Scientist: The target is a type II toxin-antitoxin system RelE/ParE family toxin from Verrucomicrobiota, possibly just one domain of it, and the binder is a nanobody.

The target sequence is MIRVLLSERIKKTAGKLPPDVREKASQAIADVGPAFGDPHQHRGLGLRKLARRSYEVRVHLQWRVVFIYDGKTLIAYDVMNHDEVLLWLRGQRK

The starting design is DVQLVESGGGLVQPGGSLRLSCAASESNFSRIIMAWYRQGPGEQRELVAVILSDGDTAYADSVKGRFTISRDNAKNMVYLLMSNLRPEDTAVYYCNRLGGEPWGQGTQVTVSS

This is the structural model for those sequences.
């Protein structure tokens, strides 16, 4: 079971999300630790690798929870829409 | 190779405080996610605290509210302020970039009566 830590950023973002998105994001964070590393469960969760150290879980058509991974622990970094994820990845591409 | 030098550890009573320091020889330091890890006796090394390049932080539940990670990008330094220490915090503490290798020597923290 992979540990999941919450960033201070995602805690602030959660308070600003529509209630249904916030609930789905909370559930995705709760589900990702037990499922991480199992390809079948990844597909069920909508968990995708974005880059060497980054993953997302789709929680709504437009919303993703973005995670950072150190090889052993996940950090739930933020909740972003699709365009924000693309912009964030450009800043991470090194 | 990256050089990592941890310092500030020691013997402290429960409830005490310590401030750990980490000097990192990294030319891109301000853009790097830095972290503190710890390894207790017979245990695997675990992530304790993270500080991202934008200053955002994350903490393991076991230390949340008691530990504070910070950085000084001008000096290539990372710090861990540990308060209200408990015996279970006894470990060798290491800093590194997130997911990085190699490791420094670490600094021993011992919390004991």
């Amino acid at each position: 079971m992979i540990r999941v830590l919450l960033s201070e950023r995602i805690k602030k973002t959660a308070g600003k999300l529509p209630p249904d998105v916030r609930e789905k994001a909370s559930q995705a964070i709760a589900d990702v630790g037990p499922a991480f590393g199992d390809p079948h469960q990844h597909r069920g969760l909508g968990l995708r690798k974005l880059a060497r150290r980054s993953y997302e879980v789709r929680v709504h058509l437009q919303w993703r929870v973005v995670f950072i991974y150190d090889g052993k622990t996940l950090i739930a970094y933020d909740v972003m829409n699709h365009d924000e994820v693309l912009l964030w990845l450009r800043g991470q591409r090194k | 190779d990256v050089q990592l030098v941890e310092s500030g550890g020691g013997l402290v009573q429960p409830g005490g405080s310590l401030r750990l320091s980490c000097a990192a020889s990294e030319s891109n330091f301000s853009r790097i996610i830095m972290a503190w890890y710890r390894q207790g006796p017979g245990e695997q090394r675990e992530l304790v605290a993270v500080i991202l390049s934008d200053g955002d932080t994350a903490y393991a539940d076991s230390v949340k509210g008691r530990f504070t990670i910070s950085r000084d990008n001008a000096k290539n330094m990372v710090y861990l302020l540990m308060s209200n220490l408990r015996p279970e915090d006894t470990a060798v503490y290491y800093c590194n970039r997130l997911g990085g290798e190699p490791w420094g020597q670490g600094t021993q923290v011992t919390v004991s009566s």

How does it sit?

Colleague: The structures and outcomes here are all predictions, with no affinity measurements behind them. Numbering runs sequentially along each chain, without an antibody scheme. The binder lays L47, V50, L52 and L98 over a hydrophobic patch on the target's strands, centered on L5, I68, I75 and Y77. At one edge, the binder's D54 and D56 engage target R9, and its T57 backbone hydrogen-bonds to that of target E8. At the other, framework residues Y37, Q44 and E46 make polar contacts with target D70, K72 and R3, respectively.

Scientist: What does Y59->H in CDR2 do?

Colleague: It ranks higher and becomes the incumbent. The tyrosine only grazes target L5 and L6, and the histidine grazes L5, so the contacts don't explain the gain.

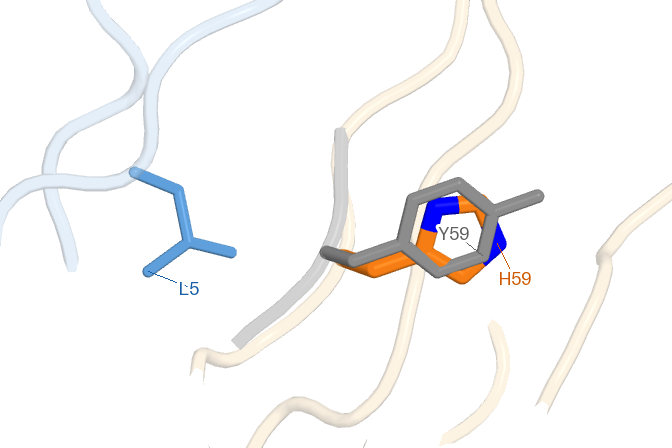
Y59->H near target L5, with the old side chain gray, the new one orange and target residues blue, as in all the close-ups. These views use one predicted model apiece and draw its polar contacts as dashes; the text counts only contacts that most of the models share.

Scientist: And next door, A58->N?

Colleague: That mutant ranks far lower. In the incumbent, A58 rests against target L5, but with asparagine no reliable pose emerges. A larger, polar side chain probably has trouble fitting so close to the target.

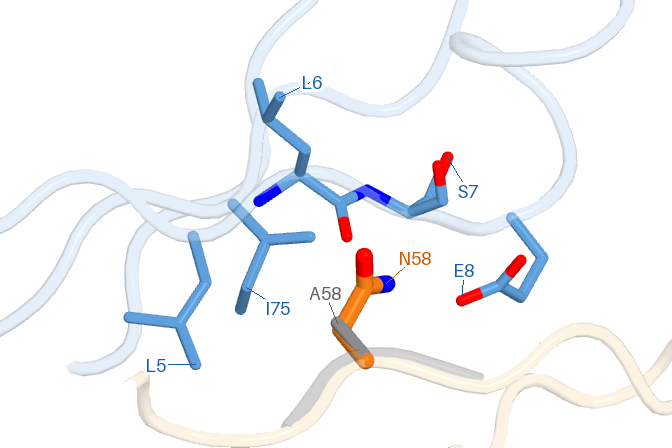
A58->N overlaid on the earlier pose, with target L5, S7, E8 and I75.

Scientist: How about L52->F, also in CDR2?

Colleague: It ranks higher, so F52 is carried forward. Leucine lies against target Y77, while phenylalanine also reaches I68 and I75. The binder's L47 gains contact with target L5 and I75 too. The broad, nonpolar ring seems to cover the patch more fully.

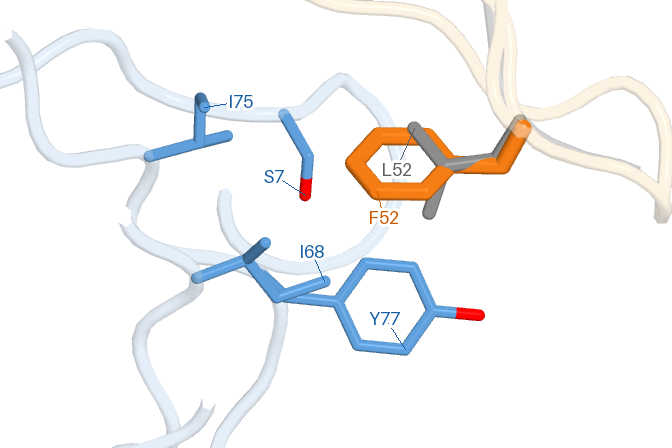
L52->F among target I68, I75 and Y77.

Scientist: What if I33->L, D54->Y, T57->L and G99->N come together?

Colleague: The mutant ranks far lower. L33 sits more firmly on target I68, and L57 keeps the backbone bond to E8. However, Y54 loses the aspartate's salt bridge to target R9 and hydrogen bond to Y77. In CDR3, N99 leans on target D70, giving up the glycine's backbone bond to R53. Either loss could matter, but the substitutions can't be separated.

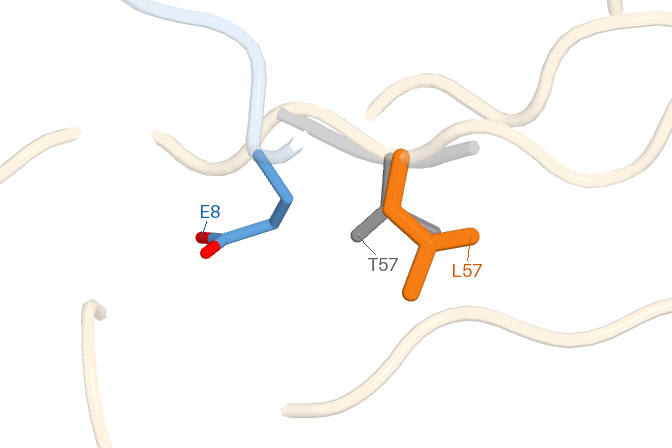
T57->L beside target E8.

Scientist: F52->Y adds just a hydroxyl. What happens?

Colleague: It ranks far lower. The ring still meets target I68 and Y77 but leaves I75, and the binder's D54 loses its hydrogen bond to Y77. New salt bridges, from binder E46 to target R3 and from D56 to R9, don't compensate. I infer that the hydroxyl is poorly accommodated against this greasy surface.

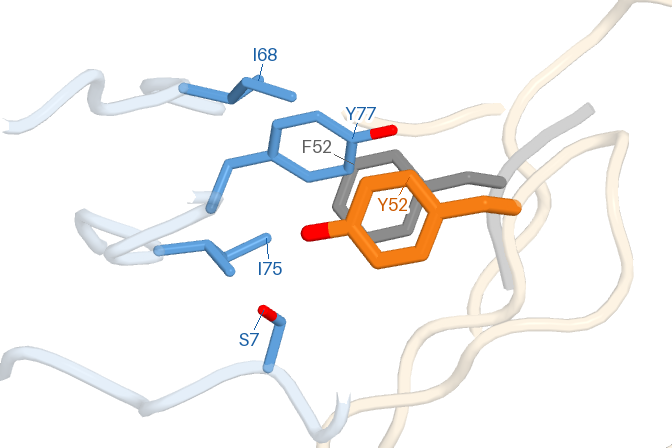
F52->Y with target I68, I75 and Y77.

Scientist: What about reversing a CDR3 charge with E101->R?

Colleague: The rank is about the same, and the incumbent stays. Neither side chain has a lasting contact with the target, which may be why the charge matters so little.

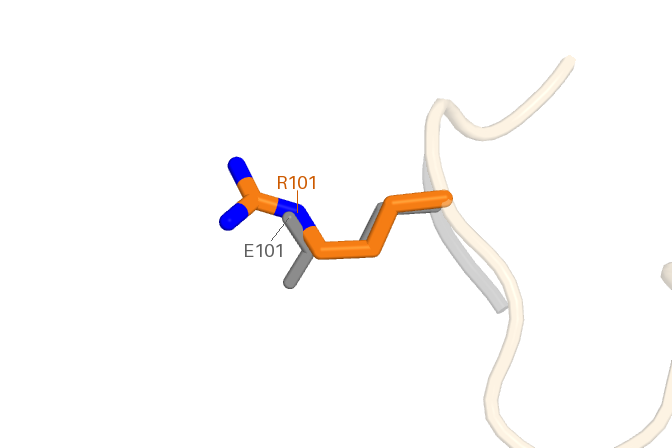
E101->R, with no target residue close enough to draw.

Scientist: Take I33->T, V50->N, T57->R and L98->R together.

Colleague: They rank far lower, and the complex can't be placed with confidence. The incumbent's V50 and L98 both touch target I75, with L98 also against D70. Making them polar or charged plausibly spoils the hydrophobic center, though the other substitutions may contribute.

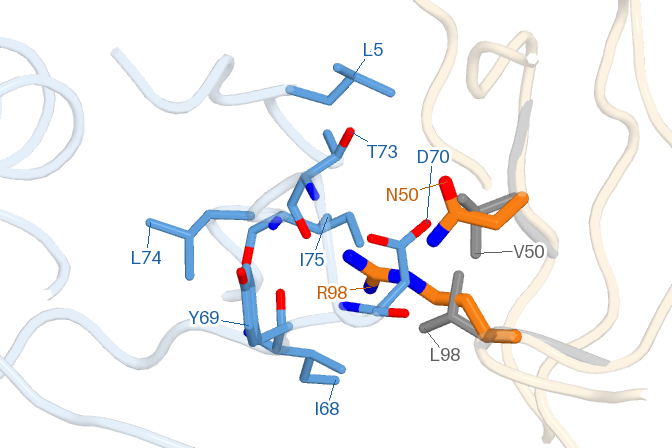
L98->R and V50->N overlaid on the earlier pose, with target L5, I68, D70 and I75.

Scientist: And V50->I by itself?

Colleague: This one ranks lower. Isoleucine still meets target I75, but the binder's L98 shifts off I75 toward R53 and I68, and its L47 loses target L5. Even one extra carbon appears to disturb the neighbors.

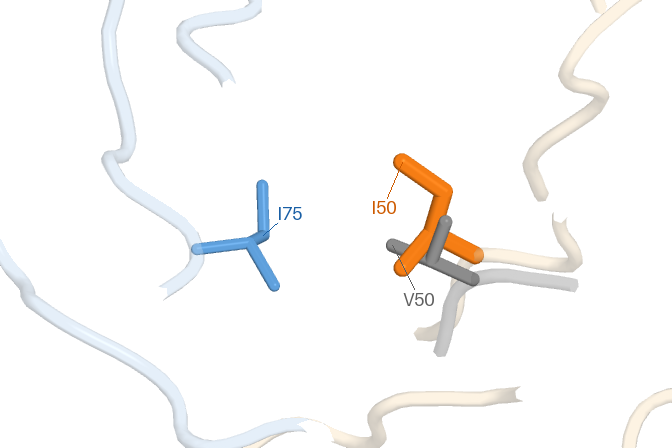
V50->I against target I75.

Scientist: How do F52->Y, T57->I, L98->P and G99->D fare?

Colleague: Far lower in rank, with no dependable pose. F52->Y is already costly alone. Proline and aspartate could also reshape the stretch of CDR3 that normally meets target D70, I75 and R53, but their share is unknown.

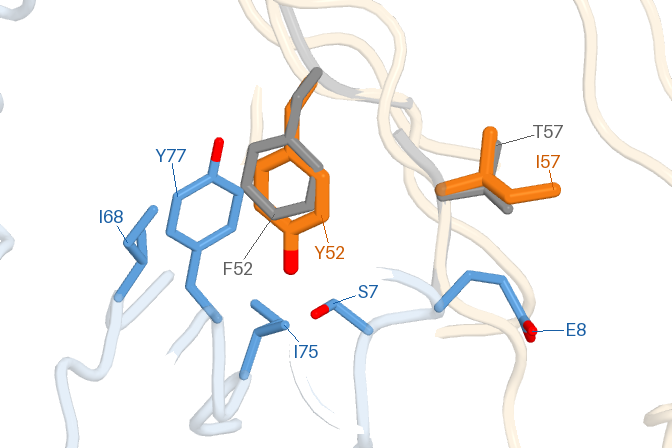
F52->Y and T57->I overlaid on the earlier pose, with target E8, I68, I75 and Y77.

Scientist: What does G99->W do alone?

Colleague: It ranks far lower. Glycine hydrogen-bonds through its backbone to target R53, whereas the tryptophan mutant has no trustworthy placement. The loop may need glycine's flexibility, or it may simply lack room for a side chain there.

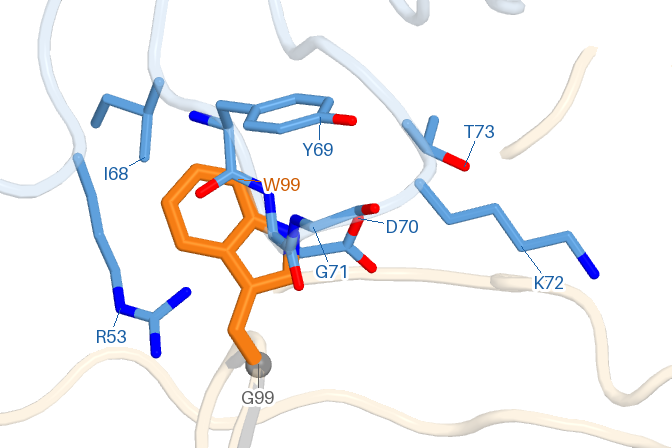
G99->W overlaid on the earlier pose, with target R53, I68 and D70.

Scientist: Suppose CDR2 takes V50->I, F52->D, D54->E and D56->E.

Colleague: That combination ranks far lower. D52 and E54 form salt bridges with target R9, and E56 forms one with K12. But position 52, while still touching target Y77, abandons I68 and I75, and position 56 loses its hydrogen bonds to S7 and the R9 backbone. Charge pairs seem a poor trade for those contacts, although V50->I brings its own penalty.

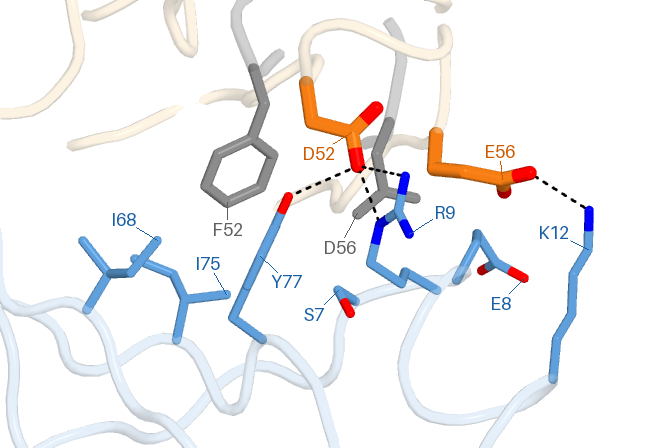
D56->E and F52->D, with target R9, K12, I68, I75 and Y77.

Scientist: Back at position 59, what about H59->M?

Colleague: It ranks level with the incumbent, which keeps H59. Both side chains merely brush target L5 and L6, consistent with a tolerant position at the rim.

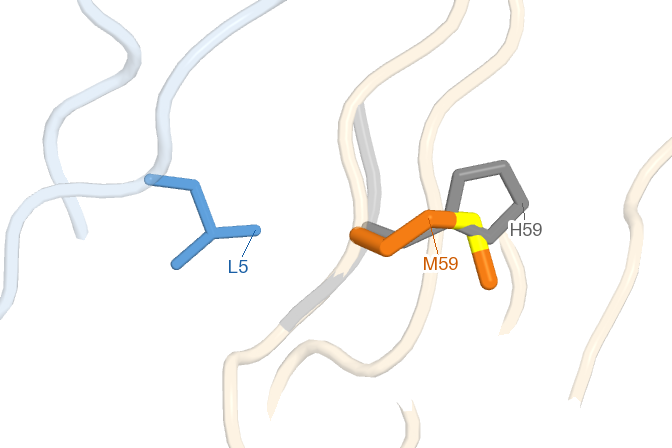
H59->M near target L5.

Scientist: And L98->H in CDR3?

Colleague: Histidine ranks far lower. It keeps leucine's contacts with target D70 and I75 and adds I68, while the binder's L47 loses target L5. Touching more is evidently not enough, and a polar ring probably suits these isoleucines less well than leucine does.

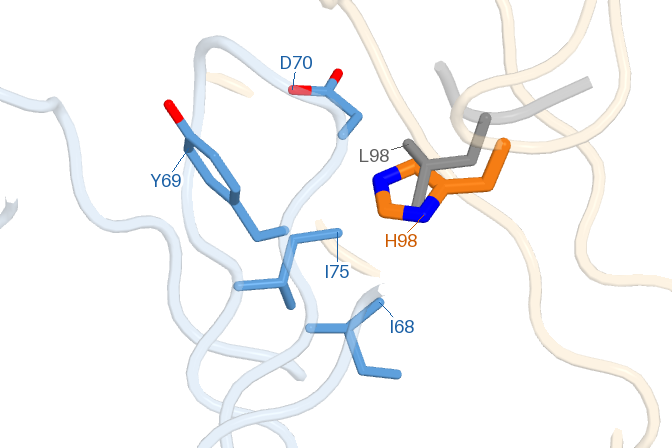
L98->H among target I68, D70 and I75.

Scientist: What comes of F52->M, D54->N, T57->I and H59->Y?

Colleague: The rank hardly moves, so the incumbent stands. M52 holds target I68 and Y77 but not I75. N54 keeps the hydrogen bond to Y77 and drops the salt bridge to R9, which the binder's D56 takes up. I57 retains the backbone bond to target E8 and adds some packing there, while Y59 stays peripheral. Gains and losses may cancel, but a nonpolar methionine at 52 is tolerable in this company.

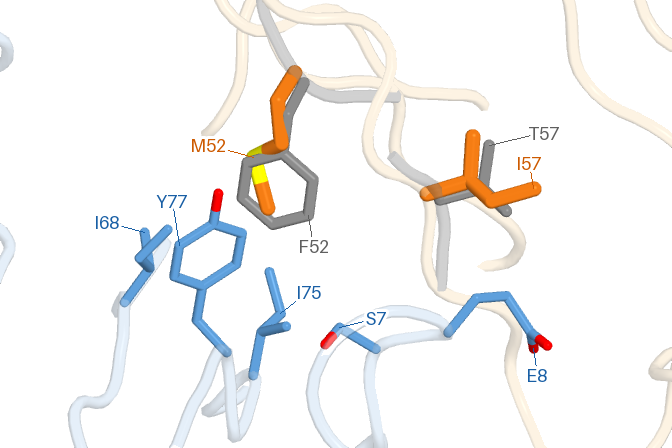
F52->M and T57->I, with target E8, I68, I75 and Y77.

Scientist: How about I32->K and M34->R in CDR1, with D54->N and E101->R?

Colleague: This mutant ranks higher and takes over as the incumbent, with all four substitutions. Positions 32, 34 and 101 have no persistent target contact before or after. N54 again keeps target Y77 and releases R9. The binder's D56 trades its bond to the R9 backbone for a salt bridge with R9 and a hydrogen bond to Y77, and its E46 pairs with target R3. Much the same rearrangement appears in the previous mutant without a gain, so the contacts don't settle which substitution helps.

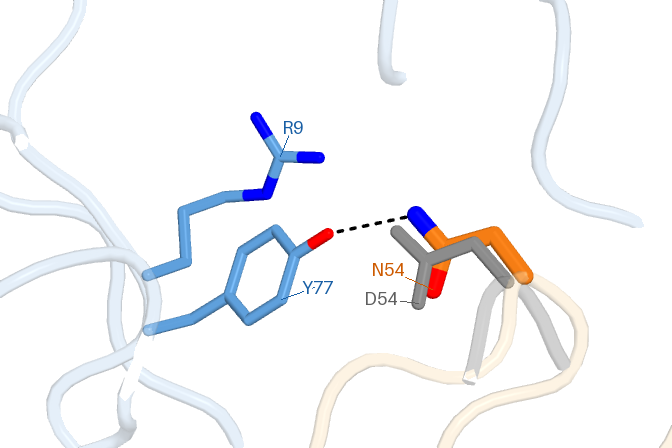
D54->N with target R9 and Y77.

Scientist: From there, what about V50->K, T57->G, A58->R and G99->S?

Colleague: They rank far lower and yield no convincing pose. Long, charged side chains replace V50, which touches target I75, and A58, which now touches S7. Crowding is plausible, as is loosening of the backbone bonds to target E8 and R53, but no single cause is isolated.

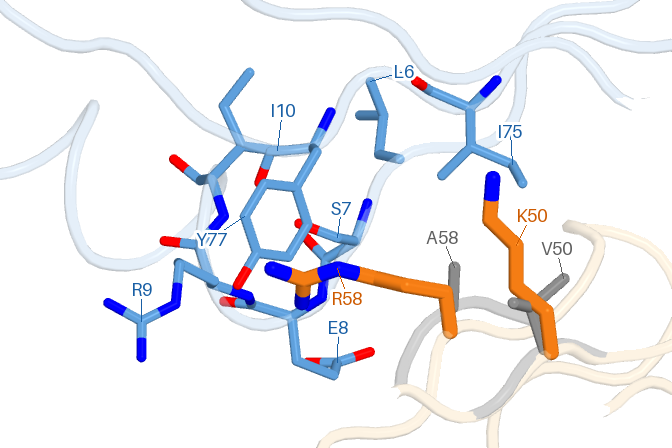
A58->R and V50->K overlaid on the earlier pose, with target S7, E8, I75 and Y77.

Scientist: And V50->Y alone?

Colleague: It too ranks far lower. Valine's contact with target I75 gives way to a complex whose arrangement is uncertain. Together with the isoleucine result, that suggests little spare room at position 50.

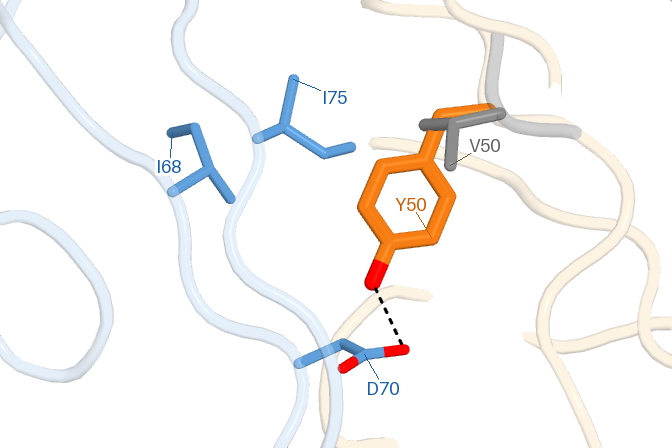
V50->Y overlaid on the earlier pose, with target I68, D70 and I75.

Scientist: Which design is best overall?

Colleague: The one carrying I32->K, M34->R, L52->F, D54->N, Y59->H and E101->R. It ranks far higher than the start, and its interface is predicted with confidence.

Its sequence is DVQLVESGGGLVQPGGSLRLSCAASESNFSRKIRAWYRQGPGEQRELVAVIFSNGDTAHADSVKGRFTISRDNAKNMVYLLMSNLRPEDTAVYYCNRLGGRPWGQGTQVTVSS

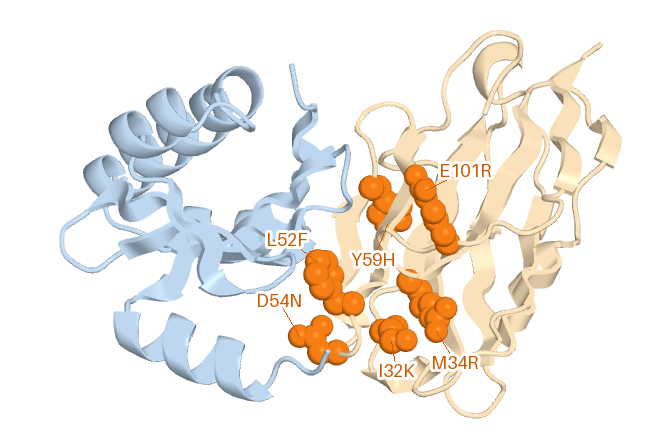
The whole final complex, with the target pale blue, the binder pale orange and the side chains that differ from the start as orange spheres.

Scientist: So what does this target want from a binder?

Colleague: The predictions favor a closely fitted, nonpolar cover over target L5, I68, I75 and Y77. On the binder, that means L47, a compact valine at 50, phenylalanine at 52 and leucine at 98. They also favor a small alanine at 58 and glycine at 99, whose backbone bonds to target R53.

Around that center, the best design has binder N54 and D56 hydrogen-bonding to target Y77, D56 pairing with R9, and the backbone at 57 bonding to E8. Framework Y37, Q44, R45 and E46 hold target D70, K72 and R3, though no mutant tests them. Binder positions 59 and 101 have more latitude.

The predictions argue against extra bulk at 50, 58 or 99, against polar groups at 52 or 98, and against giving up the hydrophobic fit for more salt bridges.